Student: Which surface does the binder cover? The target is the CRISPR-associated endoribonuclease Cas2 from Alphaproteobacteria.

Target sequence: MNRFVVCYDIASDRRRLQIAQILDAYGDRIQESVFELPVASGLMQECLDSIMDVLDLSEDNLIVYPLCAACNEKTRYFGTSSTEPRIGEESVFVI

Starting minibinder: GSEDEEEAEMSLRILIRLLNALQRLFDRGELDEEEAERLMKAAIKTMKKIEKLVDDPEFKEKVKSLISSFMEIFAEFKRRNA

Predicted starting complex, target first:
Amino acid sequence: MNRFVVCYDIASDRRRLQIAQILDAYGDRIQESVFELPVASGLMQECLDSIMDVLDLSEDNLIVYPLCAACNEKTRYFGTSSTEPRIGEESVFVI
Amino acid sequence: GSEDEEEAEMSLRILIRLLNALQRLFDRGELDEEEAERLMKAAIKTMKKIEKLVDDPEFKEKVKSLISSFMEIFAEFKRRNA
Repeated sequence: MNRFVVCYDIASDRRRLQIAQILDAYGDRIQESVFELPVASGLMQECLDSIMDVLDLSEDNLIVYPLCAACNEKTRYFGTSSTEPRIGEESVFVI
Repeated sequence: GSEDEEEAEMSLRILIRLLNALQRLFDRGELDEEEAERLMKAAIKTMKKIEKLVDDPEFKEKVKSLISSFMEIFAEFKRRNA
């Protein structure tokens, strides 16, 4: 299963909310400015196209990390979680 | 509020993009069951967000029409892969 982690630092409050709205449609927020998207590359590209309509390349930054299945299985979560990024696939949420 | 209307309009644009992605992948024969289910899940999530944000009948009708189109493509996909 393909999975992407998206991290962002957006200068404008309005653009930041719009970026979060786009990402929230494709996946789950796992930190304040971090989303996890359980999508294939094609759908990831559709998400990025939407983001590019909003992103200001002179002020904002956004990073996409592809996460292979083997590495994803090794992911560990600690602390209080406000999301369920892999419902039915994740056994550790709250510590 | 006007912020809710802006969020709803952005969500509508997202829903339209999801429909186009589903249609494109289906037409090309590139859609598999896992990806179809993820697209449907994203569409339903987006629809629910819009329903919480606005009570405008015209806006709701646009969303309903888009979801109907989504369901038709999804149903045809499931029929071919049953």

Tutor: It covers a face formed by two target helices, one running through R14, Q21 and Y26, the other through L43, S50 and D53, along with nearby loops. The binder lays its first two helices against it. All structures here are models, and every verdict on binding is computed from them rather than measured. Each round is compared with the baseline, the best design so far.

Student: Binder L18 rests against target Y26. What does L18T do?

Tutor: It is predicted to bind more weakly. The model cannot place this binder reliably, so the contacts offer no explanation. Threonine is shorter and less suited to a helix, and either could matter.

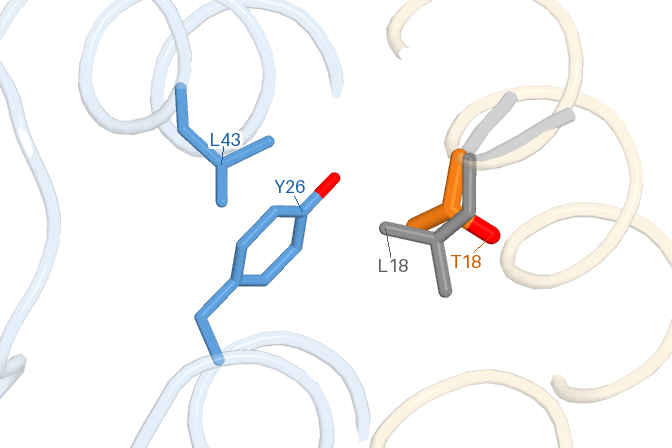
L18T near target Y26 and L43, with the old side chain gray, the new one orange and target residues blue. The close-ups each come from a single predicted structure, whose polar contacts are dashed; the text follows the consensus of the predictions, so the two can differ.

Student: And L18R, replacing the same leucine beside Y26?

Tutor: Predicted binding is far weaker. Again the placement is uncertain, but a charged group is plausibly a poor substitute in a greasy spot. L18 stays.

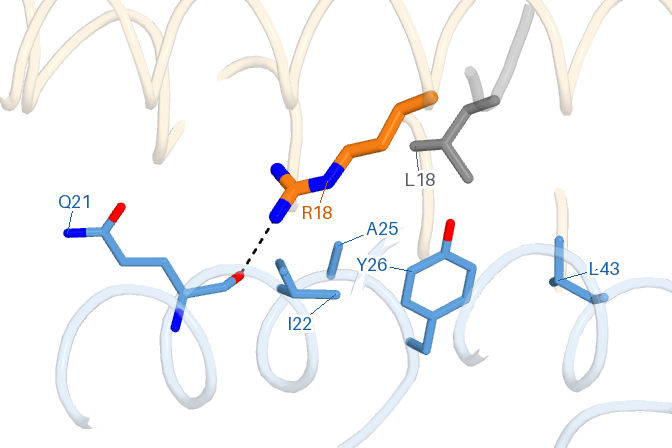
L18R with target Q21, I22, A25, Y26 and L43.

Student: Binder E7 touches target Q21 and has a backbone hydrogen bond with it, while K49 forms a salt bridge with target D24. What about E7Q with K49Q?

Tutor: The pair is predicted to be harmless, with no gain, so the baseline stands. Q7 retains the Q21 contacts and reaches target L17, Q49 hydrogen-bonds to D24, and binder E35 gains a bond to the backbone of target A40. Neutral amides seem able to stand in for these charges.

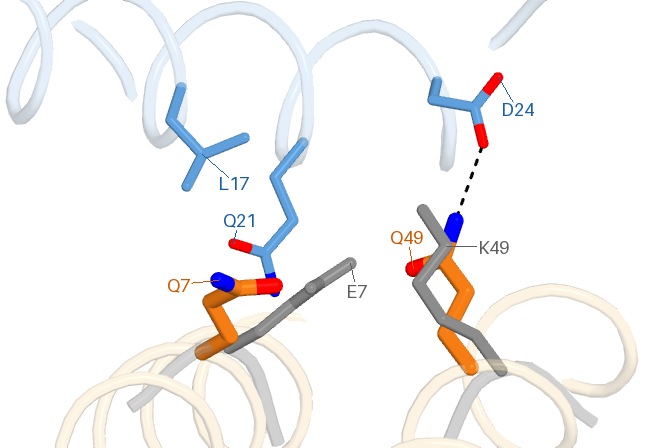
E7Q and K49Q with target L17, Q21 and D24.

Student: Binder E34 only grazes target M1. How does E34W fare?

Tutor: Predicted binding is about the same. The tryptophan spreads over target M1, P38, V39 and A40, but binder R38 loses its hydrogen bond to the P38 backbone. Gain and loss may cancel, and the swap is not kept.

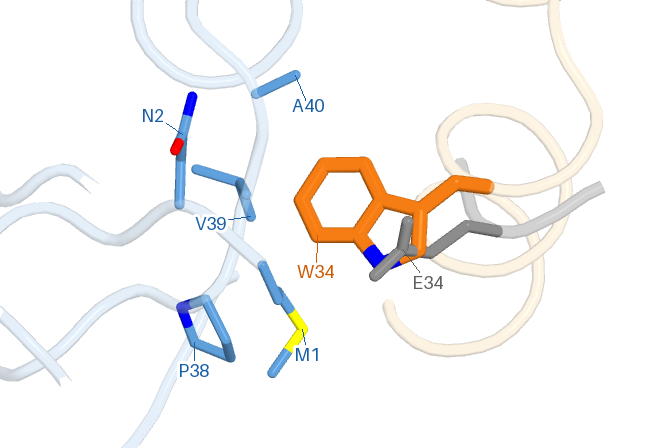
E34W with target M1, N2, P38, V39 and A40.

Student: Binder R17 lies against target S50, hydrogen-bonds to it and forms a salt bridge with D53. What happens with R17K?

Tutor: It is expected to be an equally good binder. Lysine keeps the salt bridge and the packing but not the hydrogen bond, suggesting that this bond is dispensable. R17 remains.

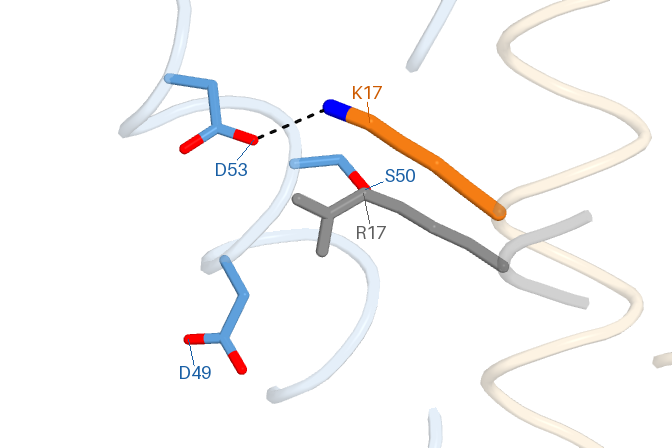
R17K with target D49, S50 and D53.

Student: Binder S11 hydrogen-bonds to target Q21. What about S11G?

Tutor: This design is predicted to bind more tightly and becomes the baseline. Glycine gives up the hydrogen bond and hardly meets Q21, so no new contact explains the gain. Perhaps removing the side chain lets the helix settle more comfortably against the target.

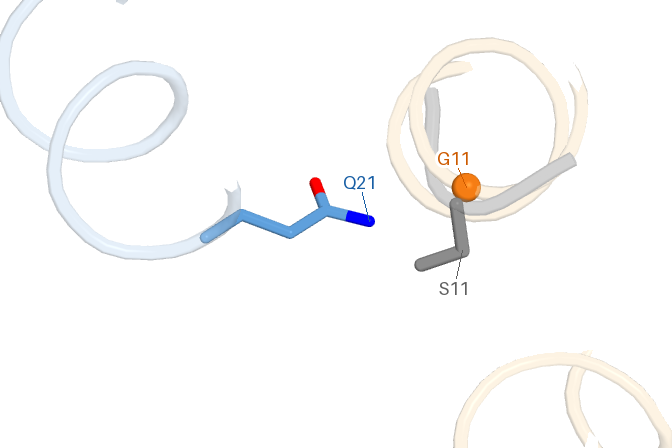
S11G beside target Q21.

Student: On that baseline, binder E7 still has its backbone hydrogen bond with target Q21. What does E7Q do alone?

Tutor: Predicted binding is essentially unchanged, and E7 stays. The bond survives, and the negative charge appears unnecessary.

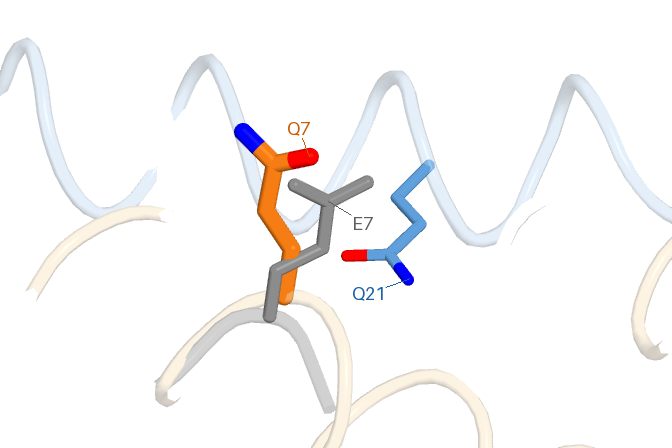
E7Q beside target Q21.

Student: Binder L18 still meets target Y26. How does L18T fare with G11 present?

Tutor: It is expected to be a weaker binder. T18 does touch Y26, but binder M10 loses contact with target I22. Leucine's larger nonpolar surface may help seat the whole helix, so it stays.

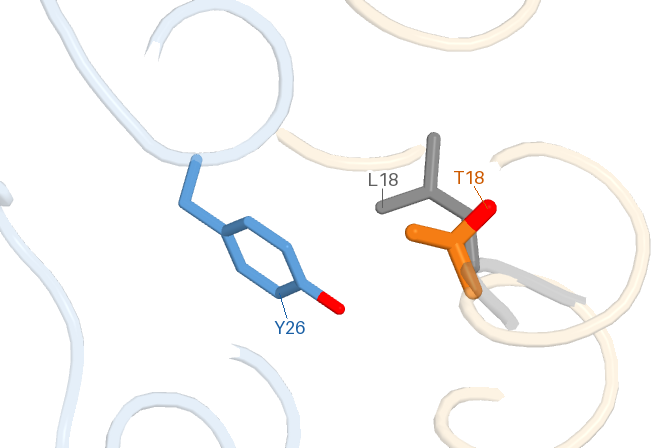
L18T beside target Y26, with the old binder laid onto the new pose.

Student: Binder E6 forms a salt bridge with target R14. Binder R38 touches target P38 and hydrogen-bonds to its backbone. What about E6L with R38S?

Tutor: Together they are predicted to be harmless, though no improvement. L6 only brushes R14, S38 has little contact with target M1, P38 or L43, and binder E35 leaves L43. Neither original polar link seems essential. The baseline stands.

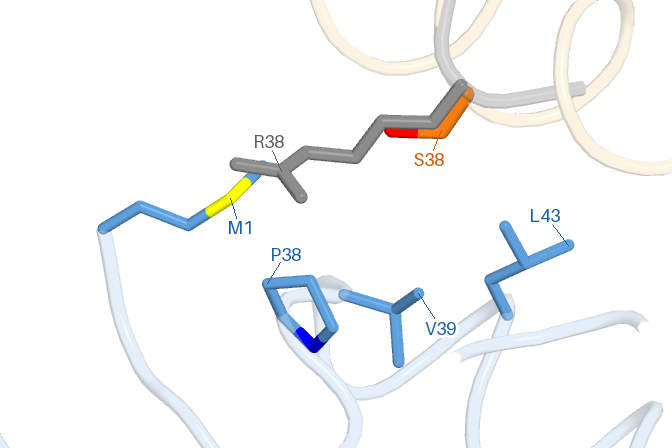
R38S with target M1, P38, V39 and L43.

Student: Binder G11 has only a faint contact with target Q21. What does G11I do?

Tutor: Predicted binding is weaker, so glycine stays. Isoleucine presses against Q21 and the binder shifts. Binder L22 and L25 gain contacts with target L43 and G42, and E7 trades its backbone bond with Q21 for another hydrogen bond. However, M10 leaves target I22 and K45 loses its bond to the backbone of target D24. Since glycine also outdoes serine in the predictions, space here is probably tight.

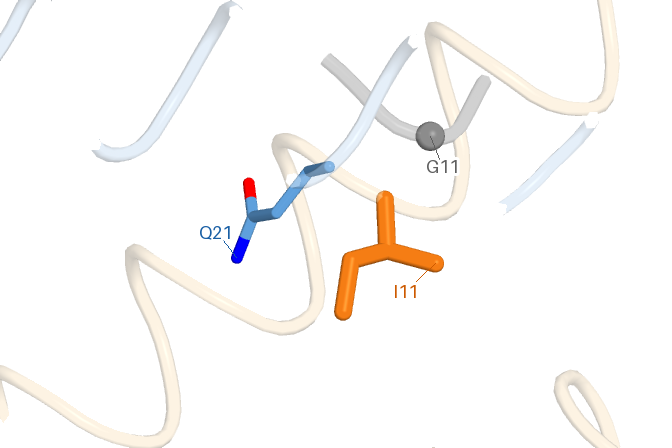
G11I beside target Q21.

Student: Binder R38 lies against target P38 and bonds to its backbone. What about R38H?

Tutor: Predicted binding hardly changes, and the swap is set aside. Histidine preserves the backbone bond and packs against target L43 instead, while binder R17 loses its hydrogen bond to target S50. Arginine appears replaceable here.

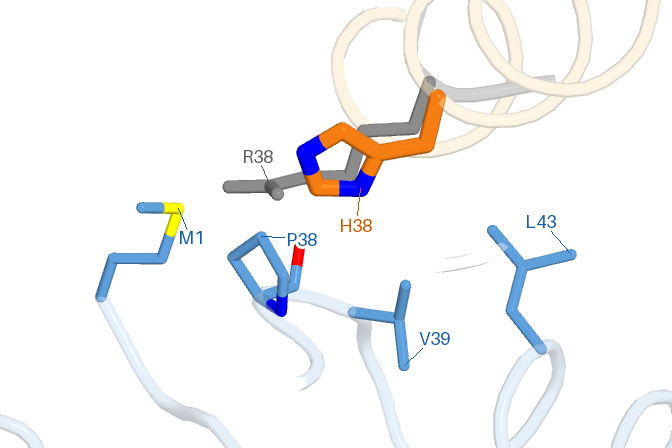
R38H with target M1, P38, V39 and L43.

Student: Binder K45 touches target D24, forms salt bridges with D24 and D28, and hydrogen-bonds to the backbones of D24 and G27. What happens with K45H?

Tutor: It is predicted to bind about as tightly. Histidine only touches and hydrogen-bonds to D24. The lysine's network may be worth less than it looks, as is common for charged contacts open to water. The baseline keeps K45.

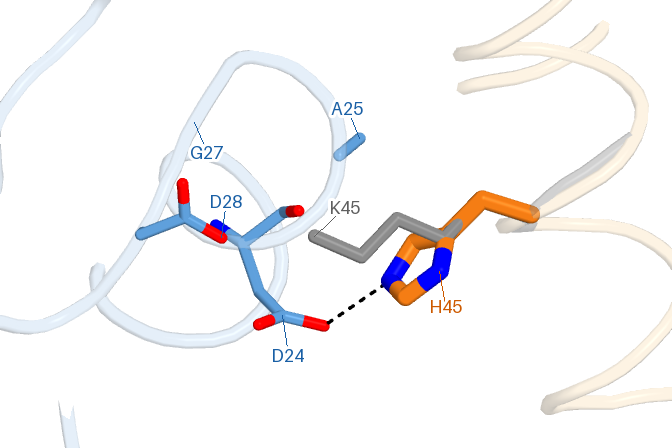
K45H with target D24, A25, G27 and D28.

Student: And E6D, where binder E6 pairs with target R14?

Tutor: The swap is predicted to be neutral and is not adopted. The shorter acid still makes the salt bridge, so length seems to matter little.

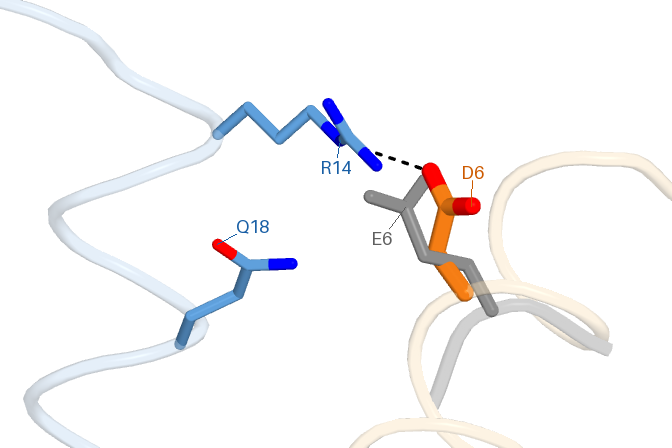
E6D with target R14 and Q18.

Student: Binder E7 has its backbone bond with target Q21, and R38 its contacts with target P38. What about E7L with R38E?

Tutor: The combination is predicted to be harmful and is dropped. L7 keeps the bond and lies against target L17 and Q21. E38 moves to target V39 and L43 and bonds to the A40 backbone, while binder E35 leaves L43 and K49 comes against target D24. An acid may sit poorly on that nonpolar patch, but neither swap appears alone, so the cause is unresolved.

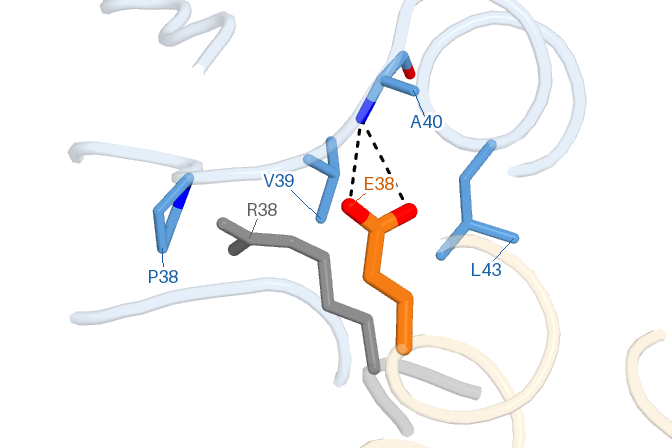
R38E with target P38, V39, A40 and L43.

Student: Binder M10 nestles among target Q18, Q21 and I22, and R38 is still at target P38. What do M10F and R38F do together?

Tutor: The result is expected to be a stronger binder, and both swaps enter the baseline. F10 keeps methionine's partners and also reaches target V54. F38 gives up the backbone bond but covers target Y26, P38, V39 and L43. The rings probably bury more nonpolar surface, although the gain cannot be assigned to either one.

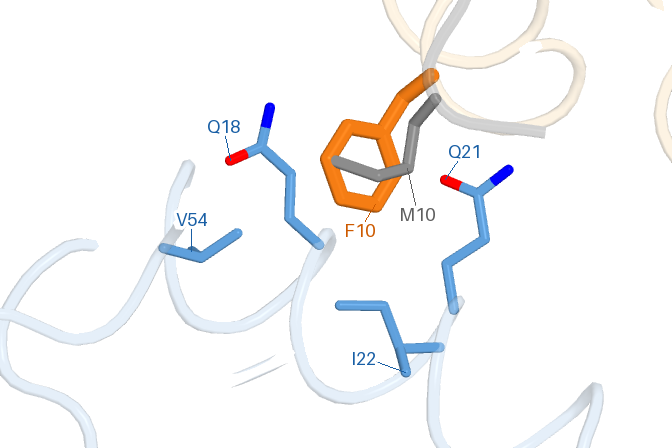
M10F with target Q18, Q21, I22 and V54.

Student: Binder S68, in the third helix, has no lasting contact with the target. What about S68A?

Tutor: Predicted binding stays level. Alanine makes no lasting contact either, which likely explains the result. S68 remains.

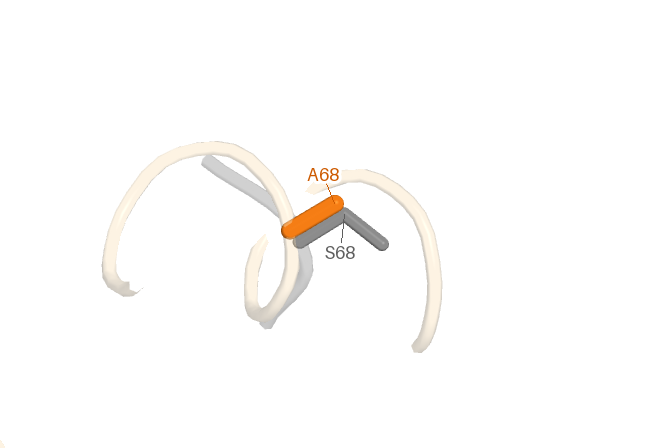
S68A, with no target residue close enough to be drawn.

Student: Binder A42 just skims target A25. What does A42N do?

Tutor: It is predicted to be helpful and joins the baseline. Asparagine hydrogen-bonds to the backbones of target D24 and A25, near the end of their helix, where carbonyl groups often lack partners. The binder also shifts: its L22 and L25 meet target L43 and its E7 lies against Q21, while I14 leaves Q21 and F38 leaves V39 and L43. The new bonds and the new seating may both contribute.

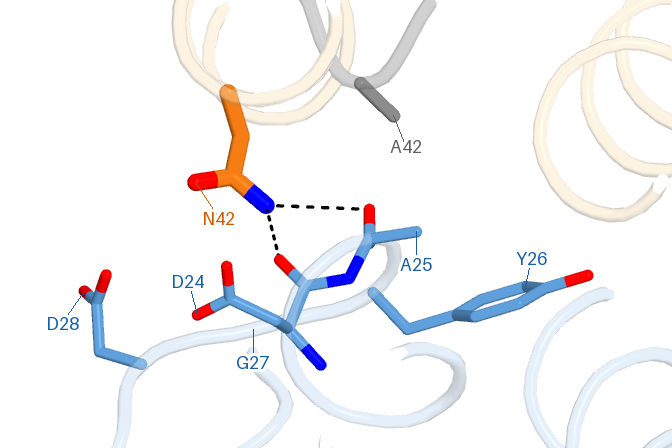
A42N with target D24, A25, Y26, G27 and D28.

Student: Binder I14 rests against target I22, and binder L22 against target L43. What about I14S with L22S?

Tutor: This design is predicted to bind far more weakly and is discarded. Both serines scarcely reach those partners. Binder L39 also loses target Y26 and V39, though L25 gains target G42. Small polar side chains probably leave the hydrophobic center poorly filled, but each swap's share is unknown.

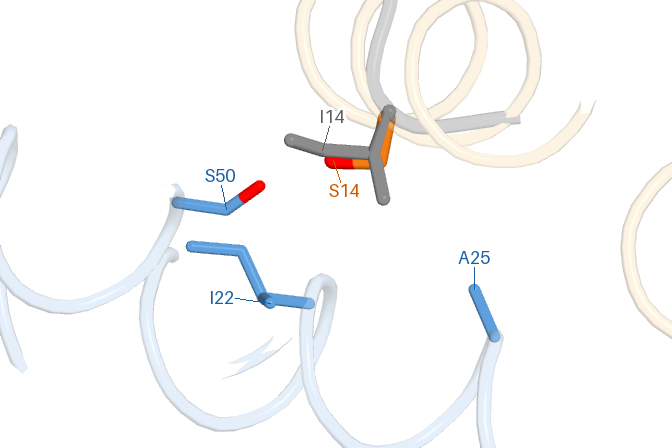
I14S with target I22, A25 and S50.

Student: Which design comes out best overall?

Tutor: The one carrying S11G, M10F, R38F and A42N. It is predicted to bind far more tightly than the start, and its interface is modeled with confidence.

Final sequence: GSEDEEEAEFGLRILIRLLNALQRLFDRGELDEEEAEFLMKNAIKTMKKIEKLVDDPEFKEKVKSLISSFMEIFAEFKRRNA

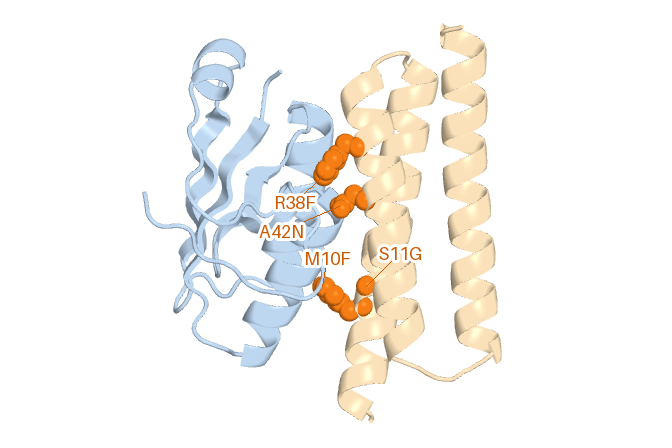
The whole final complex, with the target pale blue, the binder pale orange and the side chains that differ from the start as orange spheres.

Student: So what does this target want from a binder?

Tutor: The predictions favor a well-filled nonpolar center, with binder I14, L18 and L22 against target I22, Y26 and L43, supported by binder L25 and L39. They favor phenylalanines at binder positions 10 and 38, taken as a pair, toward target V54 and around Y26 and P38. Position 11 does best as glycine beside target Q21, and position 42 as asparagine bonding to the backbone of target D24 and A25.

The charged contacts at binder positions 6, 17, 45 and 49 look more forgiving. The changes to avoid, according to the predictions, are threonine or arginine at 18, a bulky residue like isoleucine at 11, serines at 14 and 22 together, and leucine at 7 combined with glutamate at 38.